Editing a nanobody against a Haloarchaeobius protein

The target is a predicted transcriptional regulator from Haloarchaeobius.

Target sequence: MASQRDADGEPFRVRLESADEFYQRIDGGTADALSVRSEAELARLFAPANVRLLRELGSDEPTTVADLAGVLDRDEDEIADALNVLERFGLVRVDPDENGRVERAAVRYDSVEISIPLE

Starting nanobody, numbered sequentially rather than by an antibody scheme: QVQLVESGGGLVQTGDSLRLSCAASGRTSTIFAMGWFRQAPGKERELVAAIFMLDGSTYYADFAKGRFTISRDNAKNMLYLRMSSLKPEDTAVYYCAAFTPDLDSKRPRLLSYWGQGTQVTVSS

Modelled complex:
């Protein structure tokens, strides 16, 4: 069984690391992983509600906020706020409606990999 | 995609205070963190302080704790560094930096944007 997107399906990588380690890496221009400085930040970004939201999104066809609200039994404004946070970190892309509010969204990657050093 | 312009540097005396400013423009809605770095002659650039946009939490290098304060004015898209109790060792070029996801690439990358720097010189 092969990954559905091996050729261009690179995962979004998250690393629990110190601020010094992160800023040293990105000082060189680019980095291939988002840095999270604490367990609390990791838990906020990947809280169960955000994980469920990410798993409901499609990569090719954007999912509407209205459909997400129905499936997840959540308020549309709450979902829109969550999607804006996820977009800020590069996990989703959003399409606005005529008023500039999030109307639909899709994930940018097939998976998320989280590295937590235990030693 | 993001432009940063620092200001507020200058020549001051030991013990003085100084406030650096950084004006951000462009695609600022994708910035997830901003910070101040400094580089003294012959030394590598080093982190001074940073602020995360998710919760407003701050980080300070050890030499800055208790003397420097990073803050942001969201309405004006401004980042500040208030430096007090300045010492000759604080003499450096100070840079504003912003960190964003690379939304124009298919690869999961993070980008950094840097200002031109502002000189701070602290005389004894």
């Amino acid at each position: 069984m092969a990954s559905q997107r091996d050729a261009d399906g690179e995962p979004f990588r998250v690393r629990l690391e110190s601020a010094d380690e992160f800023y040293q890496r990105i000082d060189g221009g680019t980095a291939d992983a988002l840095s999270v400085r604490s367990e609390a930040e990791l838990a906020r970004l990947f809280a169960p509600a955000n994980v469920r939201l990410l798993r409901e999104l499609g990569s090719d066809e954007p999912t509407t906020v209205a459909d997400l609200a129905g499936v997840l039994d959540r308020d549309e404004d709450e979902i829109a706020d969550a999607l804006n946070v996820l977009e800020r970190f590069g996990l989703v892309r959003v399409d606005p409606d005529e008023n500039g509010r999030v109307e639909r969204a899709a994930v940018r990657y097939d998976s998320v990999e989280i590295s937590i050093p235990l030693e | 995609q993001v432009q940063l312009v620092e200001s507020g540097g200058g020549l001051v005396q030991t013990g003085d205070s100084l406030r650096l400013s950084c004006a951000a423009s462009g695609r600022t809605s994708t910035i997830f963190a901003m910070g101040w770095f400094r580089q003294a002659p012959g030394k590598e650039r080093e982190l001074v302080a940073a602020i995360f946009m998710l919760d407003g939490s701050t980080y300070y290098a050890d030499f800055a704790k208790g003397r420097f304060t990073i803050s942001r004015d969201n309405a004006k898209n401004m980042l500040y560094l208030r430096m007090s109790s300045l010492k000759p060792e604080d003499t450096a070029v100070y840079y504003c930096a912003a960190f964003t996801p690379d939304l124009d690439s298919k690869r999961p990358r993070l980008l950094s944007y840097w200002g031109q720097g502002t000189q701070v010189t602290v005389s004894s």

All structures and outcomes here are computed rather than measured, so real binding may differ.

The first candidate has tryptophan in place of Thr58, a CDR2 residue that only grazes the target's Arg37. Predicted binding is essentially unchanged, and the starting design remains the current lead. The tryptophan finds no lasting contact with the target, so its bulk probably has nothing to contribute. Elsewhere, binder Leu110 picks up target Ile26, while binder Ser112 loses its backbone hydrogen bond with target Gly29.

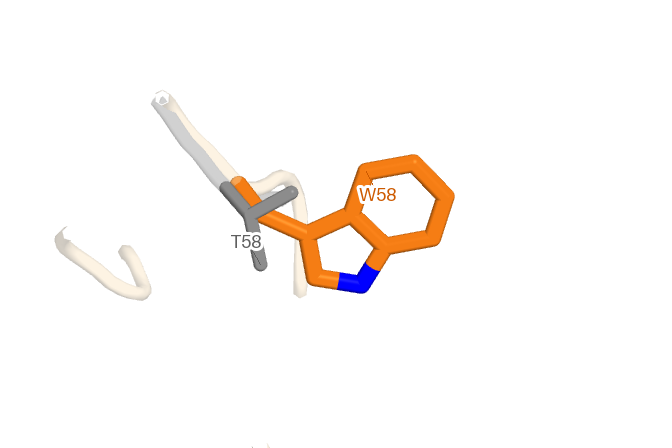
Tryptophan in place of Thr58, with the old side chain gray and the new one orange; target residues, blue in these close-ups, are too distant to appear here. Dashes in these pictures mark polar contacts in a single prediction; some don't hold up in repeat predictions, and the text doesn't count them.

The next candidate combines tryptophan in place of Ser57 in CDR2 with isoleucine in place of Leu111 in CDR3. The serine hydrogen bonds to target Arg37, and the leucine brushes target Gly29 and Thr30. This design scores below the current lead and is dropped. It cannot be placed on the target with confidence, so there are no new contacts to interpret. A large ring may fit poorly where a small hydroxyl meets an arginine, but either edit could be responsible.

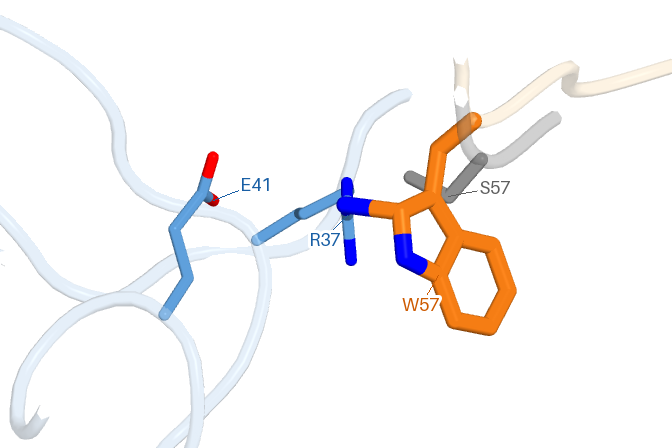
Tryptophan in place of Ser57, beside target Arg37 and Glu41.

Glutamine in place of Ser57 then comes with tyrosine in place of Asp102. The first edit again alters the partner of target Arg37, and the second alters a CDR3 residue whose backbone hydrogen bonds to target Arg108. Predicted binding is reduced, again without a reliable binding mode, and neither edit is kept. Both candidates that replace Ser57 lose ground, which hints that the site prefers something small, although neither tests it alone.

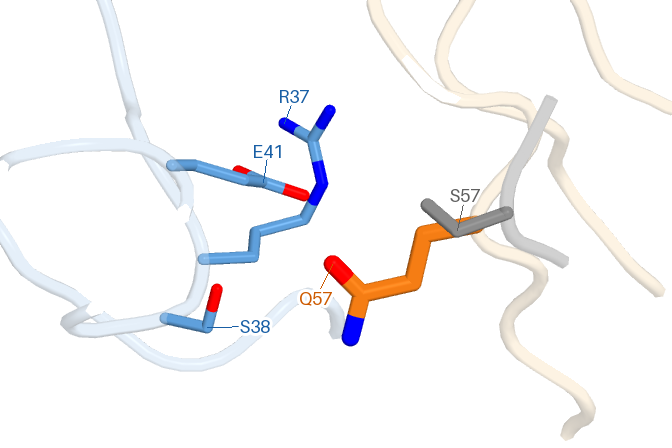
Glutamine in place of Ser57, with target Arg37, Ser38 and Glu41.

Within CDR3, another candidate puts phenylalanine in place of Ser105 and tyrosine in place of Ser112. Both serines hydrogen bond through their main chain, the first to target Arg108 and the second to the backbone of target Gly29. The modelled interaction gets weaker, so the serines stay. No trustworthy arrangement of the complex emerges. Backbone bonds need a close approach, which an aromatic ring at either site might obstruct.

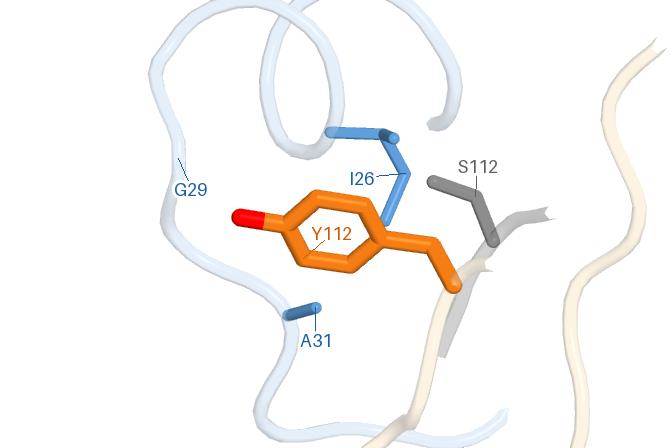
Tyrosine in place of Ser112, near target Ile26, Gly29 and Ala31.

Isoleucine in place of Leu103 reshapes a CDR3 side chain that lies against target Arg108. The candidate scores about level with the current lead and is not adopted. The isoleucine, which branches closer to the backbone, only skims that arginine, while binder Arg109 gains contact with target Thr30. The loss and the gain may roughly cancel.

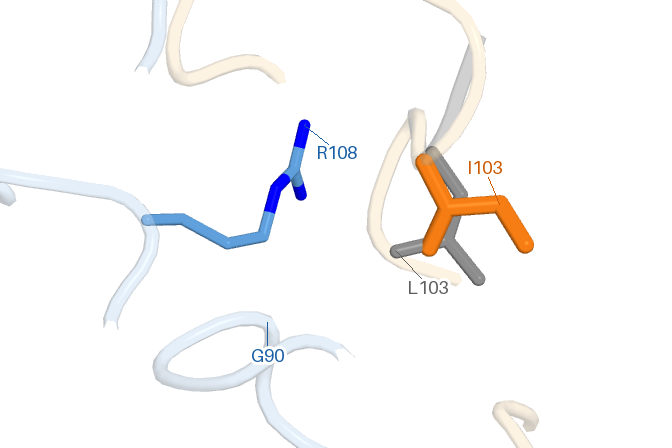
Isoleucine in place of Leu103, with target Gly90 and Arg108.

One residue earlier, glutamate in place of Asp102 lengthens the acid whose backbone bonds to target Arg108. Predicted binding is about the same, and the starting design is still the current lead. The bond survives, as seems reasonable for a main-chain contact and a conservative edit. Binder Thr30 now touches target Glu87, and binder Ser112 loses its backbone bond with target Gly29, with no evident net effect.

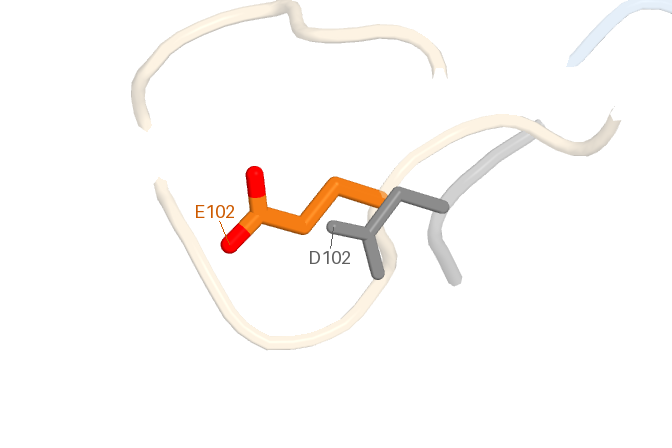
Glutamate in place of Asp102, with no target residue near enough to be drawn.

The following candidate has aspartate in place of Ser29 in CDR1 and leucine in place of Phe99 in CDR3. The serine makes only glancing contact with target Arg88, whereas the phenylalanine rests on Tyr23 and Ile26 of a target helix. This nanobody is predicted to bind more weakly and is set aside. Its position on the target is too uncertain to inspect. Leucine may cover that hydrophobic patch less well than a ring does, but its effect cannot be separated from that of the added charge.

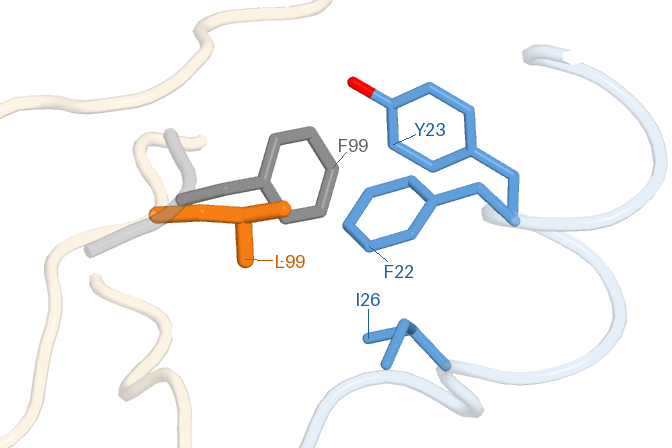
Leucine in place of Phe99, facing target Phe22, Tyr23 and Ile26.

Next comes phenylalanine in place of Leu110. This CDR3 leucine contacts target Phe22, Ala31 and Ala33, and its backbone hydrogen bonds with that of Ala31. Predicted binding is improved, and the candidate becomes the current lead. The new residue keeps the backbone bond and both alanines, gives up Phe22, and reaches target Phe12, Asp32 and Leu34. In the binder's framework, Leu47 also gains target Ala19. The larger, flat side chain probably fills a mostly hydrophobic pocket better while the main chain stays anchored.

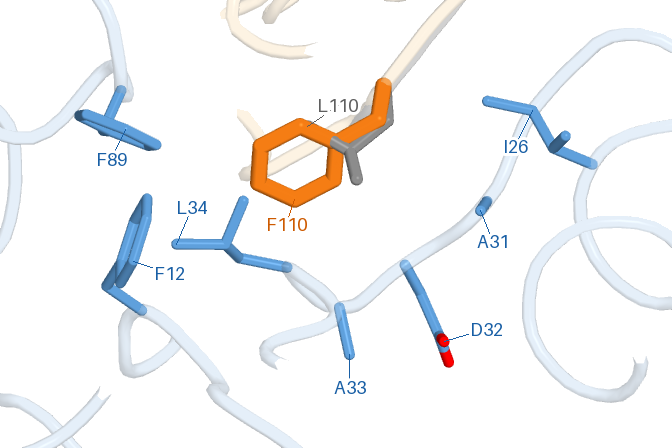
Phenylalanine in place of Leu110, among target residues including Phe12, Ala31, Asp32, Ala33 and Leu34.

On that background, tyrosine in place of Phe110 adds a hydroxyl to the ring lodged between target Phe12 and the stretch from Ala31 to Leu34. The modelled interaction gets weaker, and phenylalanine is retained. The tyrosine forms a hydrogen bond to the backbone of target Phe89 but no longer touches target Asp32, and binder Phe99 loses contact with target Phe22. Stripping water from the hydroxyl and making room for it may cost more than the new bond returns.

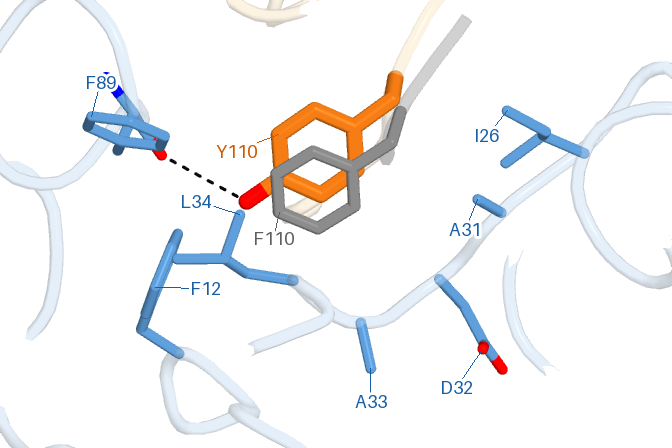
Tyrosine in place of Phe110, with target residues including Phe12, Asp32, Leu34 and Phe89.

The next candidate pairs glutamate in place of Ala33 in CDR1 with tyrosine in place of Phe52 in CDR2. In the current lead, the alanine has no consistent target partner, and the phenylalanine sits against target Arg37, Glu41 and Phe89. The design is predicted to bind more tightly, so both edits join Phe110 in the current lead. The glutamate forms a salt bridge with target Arg37. The tyrosine keeps Glu41 and Phe89, no longer leans on Arg37, and hydrogen bonds to the backbone of target Ser35. Hydrogen bonds from binder Tyr59 to target Asp20 and from binder Asp102 to target Arg108 disappear. The new polar pairings plausibly outweigh those losses, though the credit belongs to the edits jointly.

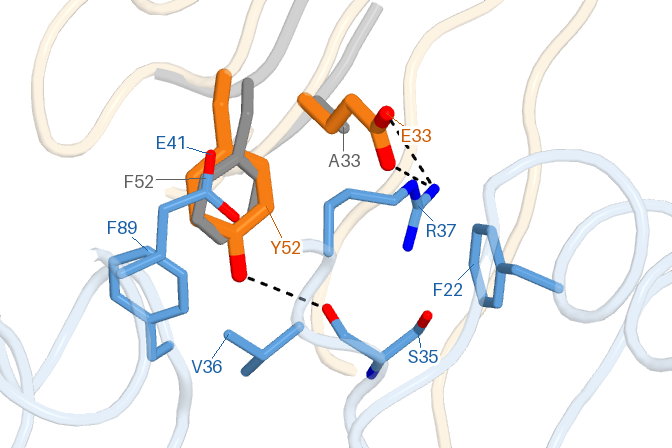
Tyrosine in place of Phe52 and glutamate in place of Ala33, with target residues including Ser35, Arg37, Glu41 and Phe89.

Isoleucine in place of Thr30 makes a CDR1 position nonpolar where it just reaches target Arg88. This candidate scores above the current lead and replaces it. The isoleucine settles against Arg88, probably because the hydrocarbon stem of an arginine offers a useful surface to a greasy side chain. The binder's Leu103 also gains target Glu87, and its Asp102 recovers the backbone bond to target Arg108. Binder Asp55, however, loses its salt bridge with target Arg44 and comes against the like-charged target Glu41, so not every shift looks favorable.

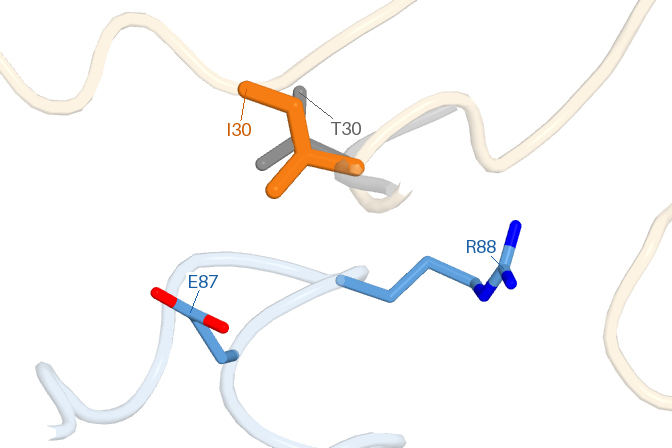
Isoleucine in place of the binder's Thr30, next to target Glu87 and Arg88.

Back in CDR3, phenylalanine in place of Leu111 enlarges a residue that now rests on the target's Thr30. Predicted binding is reduced, and the leucine stays. The ring touches the same threonine and finds nothing new. Meanwhile binder Ile30 leaves target Arg88, binder Asp55 leaves target Glu41, and binder Leu103 loses a backbone bond to target Arg108. The extra bulk may shift how the nanobody sits, since the local contact alone does not explain the result.

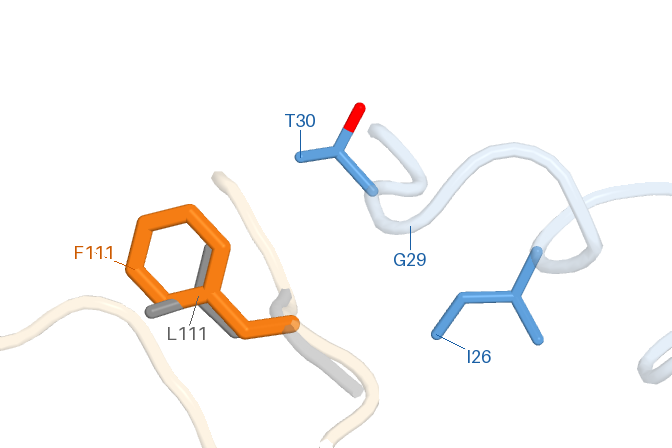
Phenylalanine in place of Leu111, beside target Ile26, Gly29 and Thr30.

Glutamine in place of Phe32 puts an amide where a CDR1 ring meets target Leu34 and Phe89. The candidate is predicted to bind far more weakly and is discarded. The glutamine still touches Phe89 but misses Leu34, and the binder's Ile30, Leu54 and Pro101 lose their contacts with target Arg88, Leu45 and Phe89, respectively. Binder Tyr59 regains its hydrogen bond to target Asp20, evidently too little to compensate. The ring seems to support a hydrophobic cluster involving all three CDRs, a job that suits a flexible polar side chain poorly.

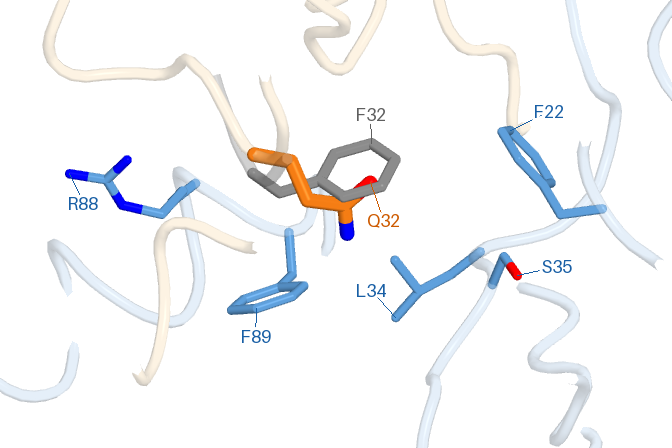
Glutamine in place of Phe32, with target Phe22, Leu34, Ser35, Arg88 and Phe89.

Tyrosine in place of Phe110 comes up again, now in a binder carrying Ile30, Glu33 and Tyr52. The phenylalanine still contacts target Phe12 and Ala31 through Leu34. The candidate scores far below the current lead, which keeps its phenylalanine. As before, the tyrosine bonds to the backbone of target Phe89 and loses target Asp32, and this time it also stops packing against Ala31, although their backbone bond holds. Binder Leu111 lets go of target Thr30, and binder Ser112 loses target Ile26 and its side-chain bond to target Gly29, while binder Phe32 gains target Arg88. The hydroxyl appears to unseat this stretch of CDR3, which could account for the larger penalty.

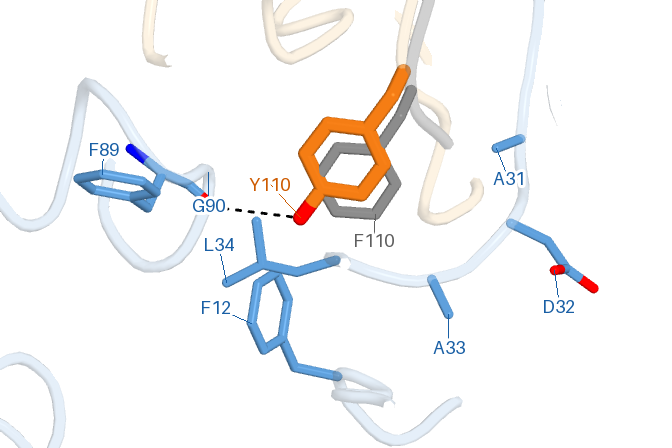
Tyrosine in place of Phe110, with target residues including Phe12, Ala31, Leu34, Phe89 and Gly90.

Glycine in place of Pro108 removes a CDR3 ring that lies against target Glu10, Phe12 and Tyr109. The modelled interaction gets weaker, and the edit is not carried forward. The glycine makes only faint contact with target Phe12 and Ala31 through Ala33, and binder Phe110 loses target Asp32. Proline probably supplies both a packing surface and stiffness that helps position the loop, and glycine offers neither.

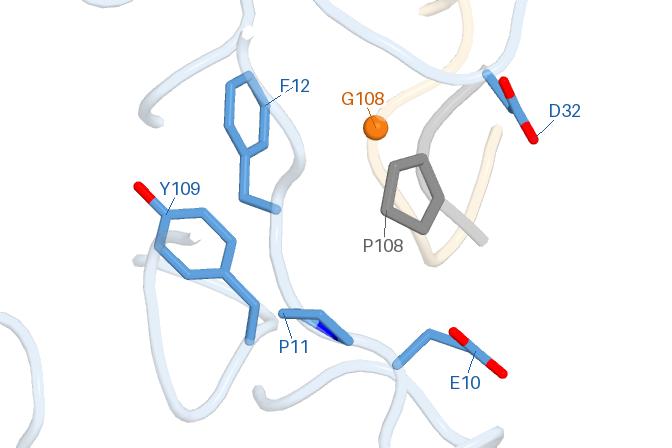
Glycine in place of Pro108, near target Glu10, Pro11, Phe12, Asp32 and Tyr109.

The best design overall has isoleucine in place of Thr30, glutamate in place of Ala33, tyrosine in place of Phe52 and phenylalanine in place of Leu110. Its predicted binding is greatly improved over the start, although the modelled interface carries only moderate confidence.

Final nanobody sequence: QVQLVESGGGLVQTGDSLRLSCAASGRTSIIFEMGWFRQAPGKERELVAAIYMLDGSTYYADFAKGRFTISRDNAKNMLYLRMSSLKPEDTAVYYCAAFTPDLDSKRPRFLSYWGQGTQVTVSS

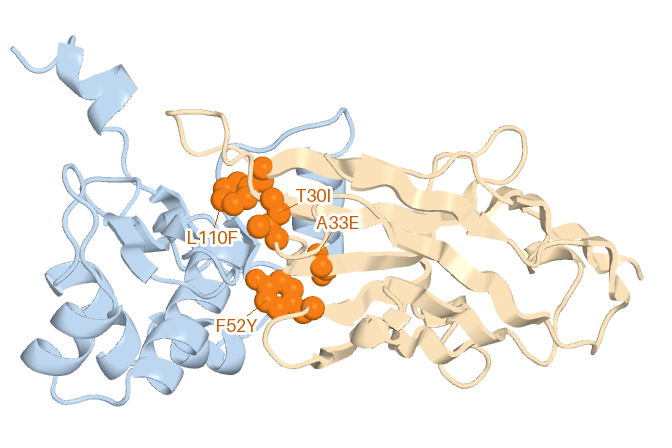
The whole final complex, with the target pale blue, the binder pale orange and the side chains that differ from the start as orange spheres.

Against this target, the predictions favor a binder with well-fitted hydrophobic side chains at a few key positions. Position 110 does best with phenylalanine, ahead of leucine or tyrosine, in the pocket formed by target Phe12 and Ala31 through Leu34. The binder's Phe32 on target Leu34 and Phe89, its Pro108 on target Phe12 and Tyr109, and its Ile30 along target Arg88 are each supported by a single edit. Binder Phe99 covers the target helix at Tyr23 and Ile26, though it is never tested alone. Around these, the predictions favor polar groups with definite partners, as with binder Glu33 and Tyr52 together engaging target Arg37 and the Ser35 backbone. The best design also keeps the CDR3 backbone bonds to target Gly29, Ala31 and Arg108.

The predictions argue against a hydroxyl on the binder's ring at 110, glutamine at 32, glycine at 108 and phenylalanine at 111. Less certainly, because those edits come in pairs, they discourage enlarging the serines at 57, 105 and 112. Extra bulk at 58 and conservative edits at 102 and 103 bring no predicted gain. An added hydrogen bond seems worth having here only when the hydrophobic packing around it is largely preserved.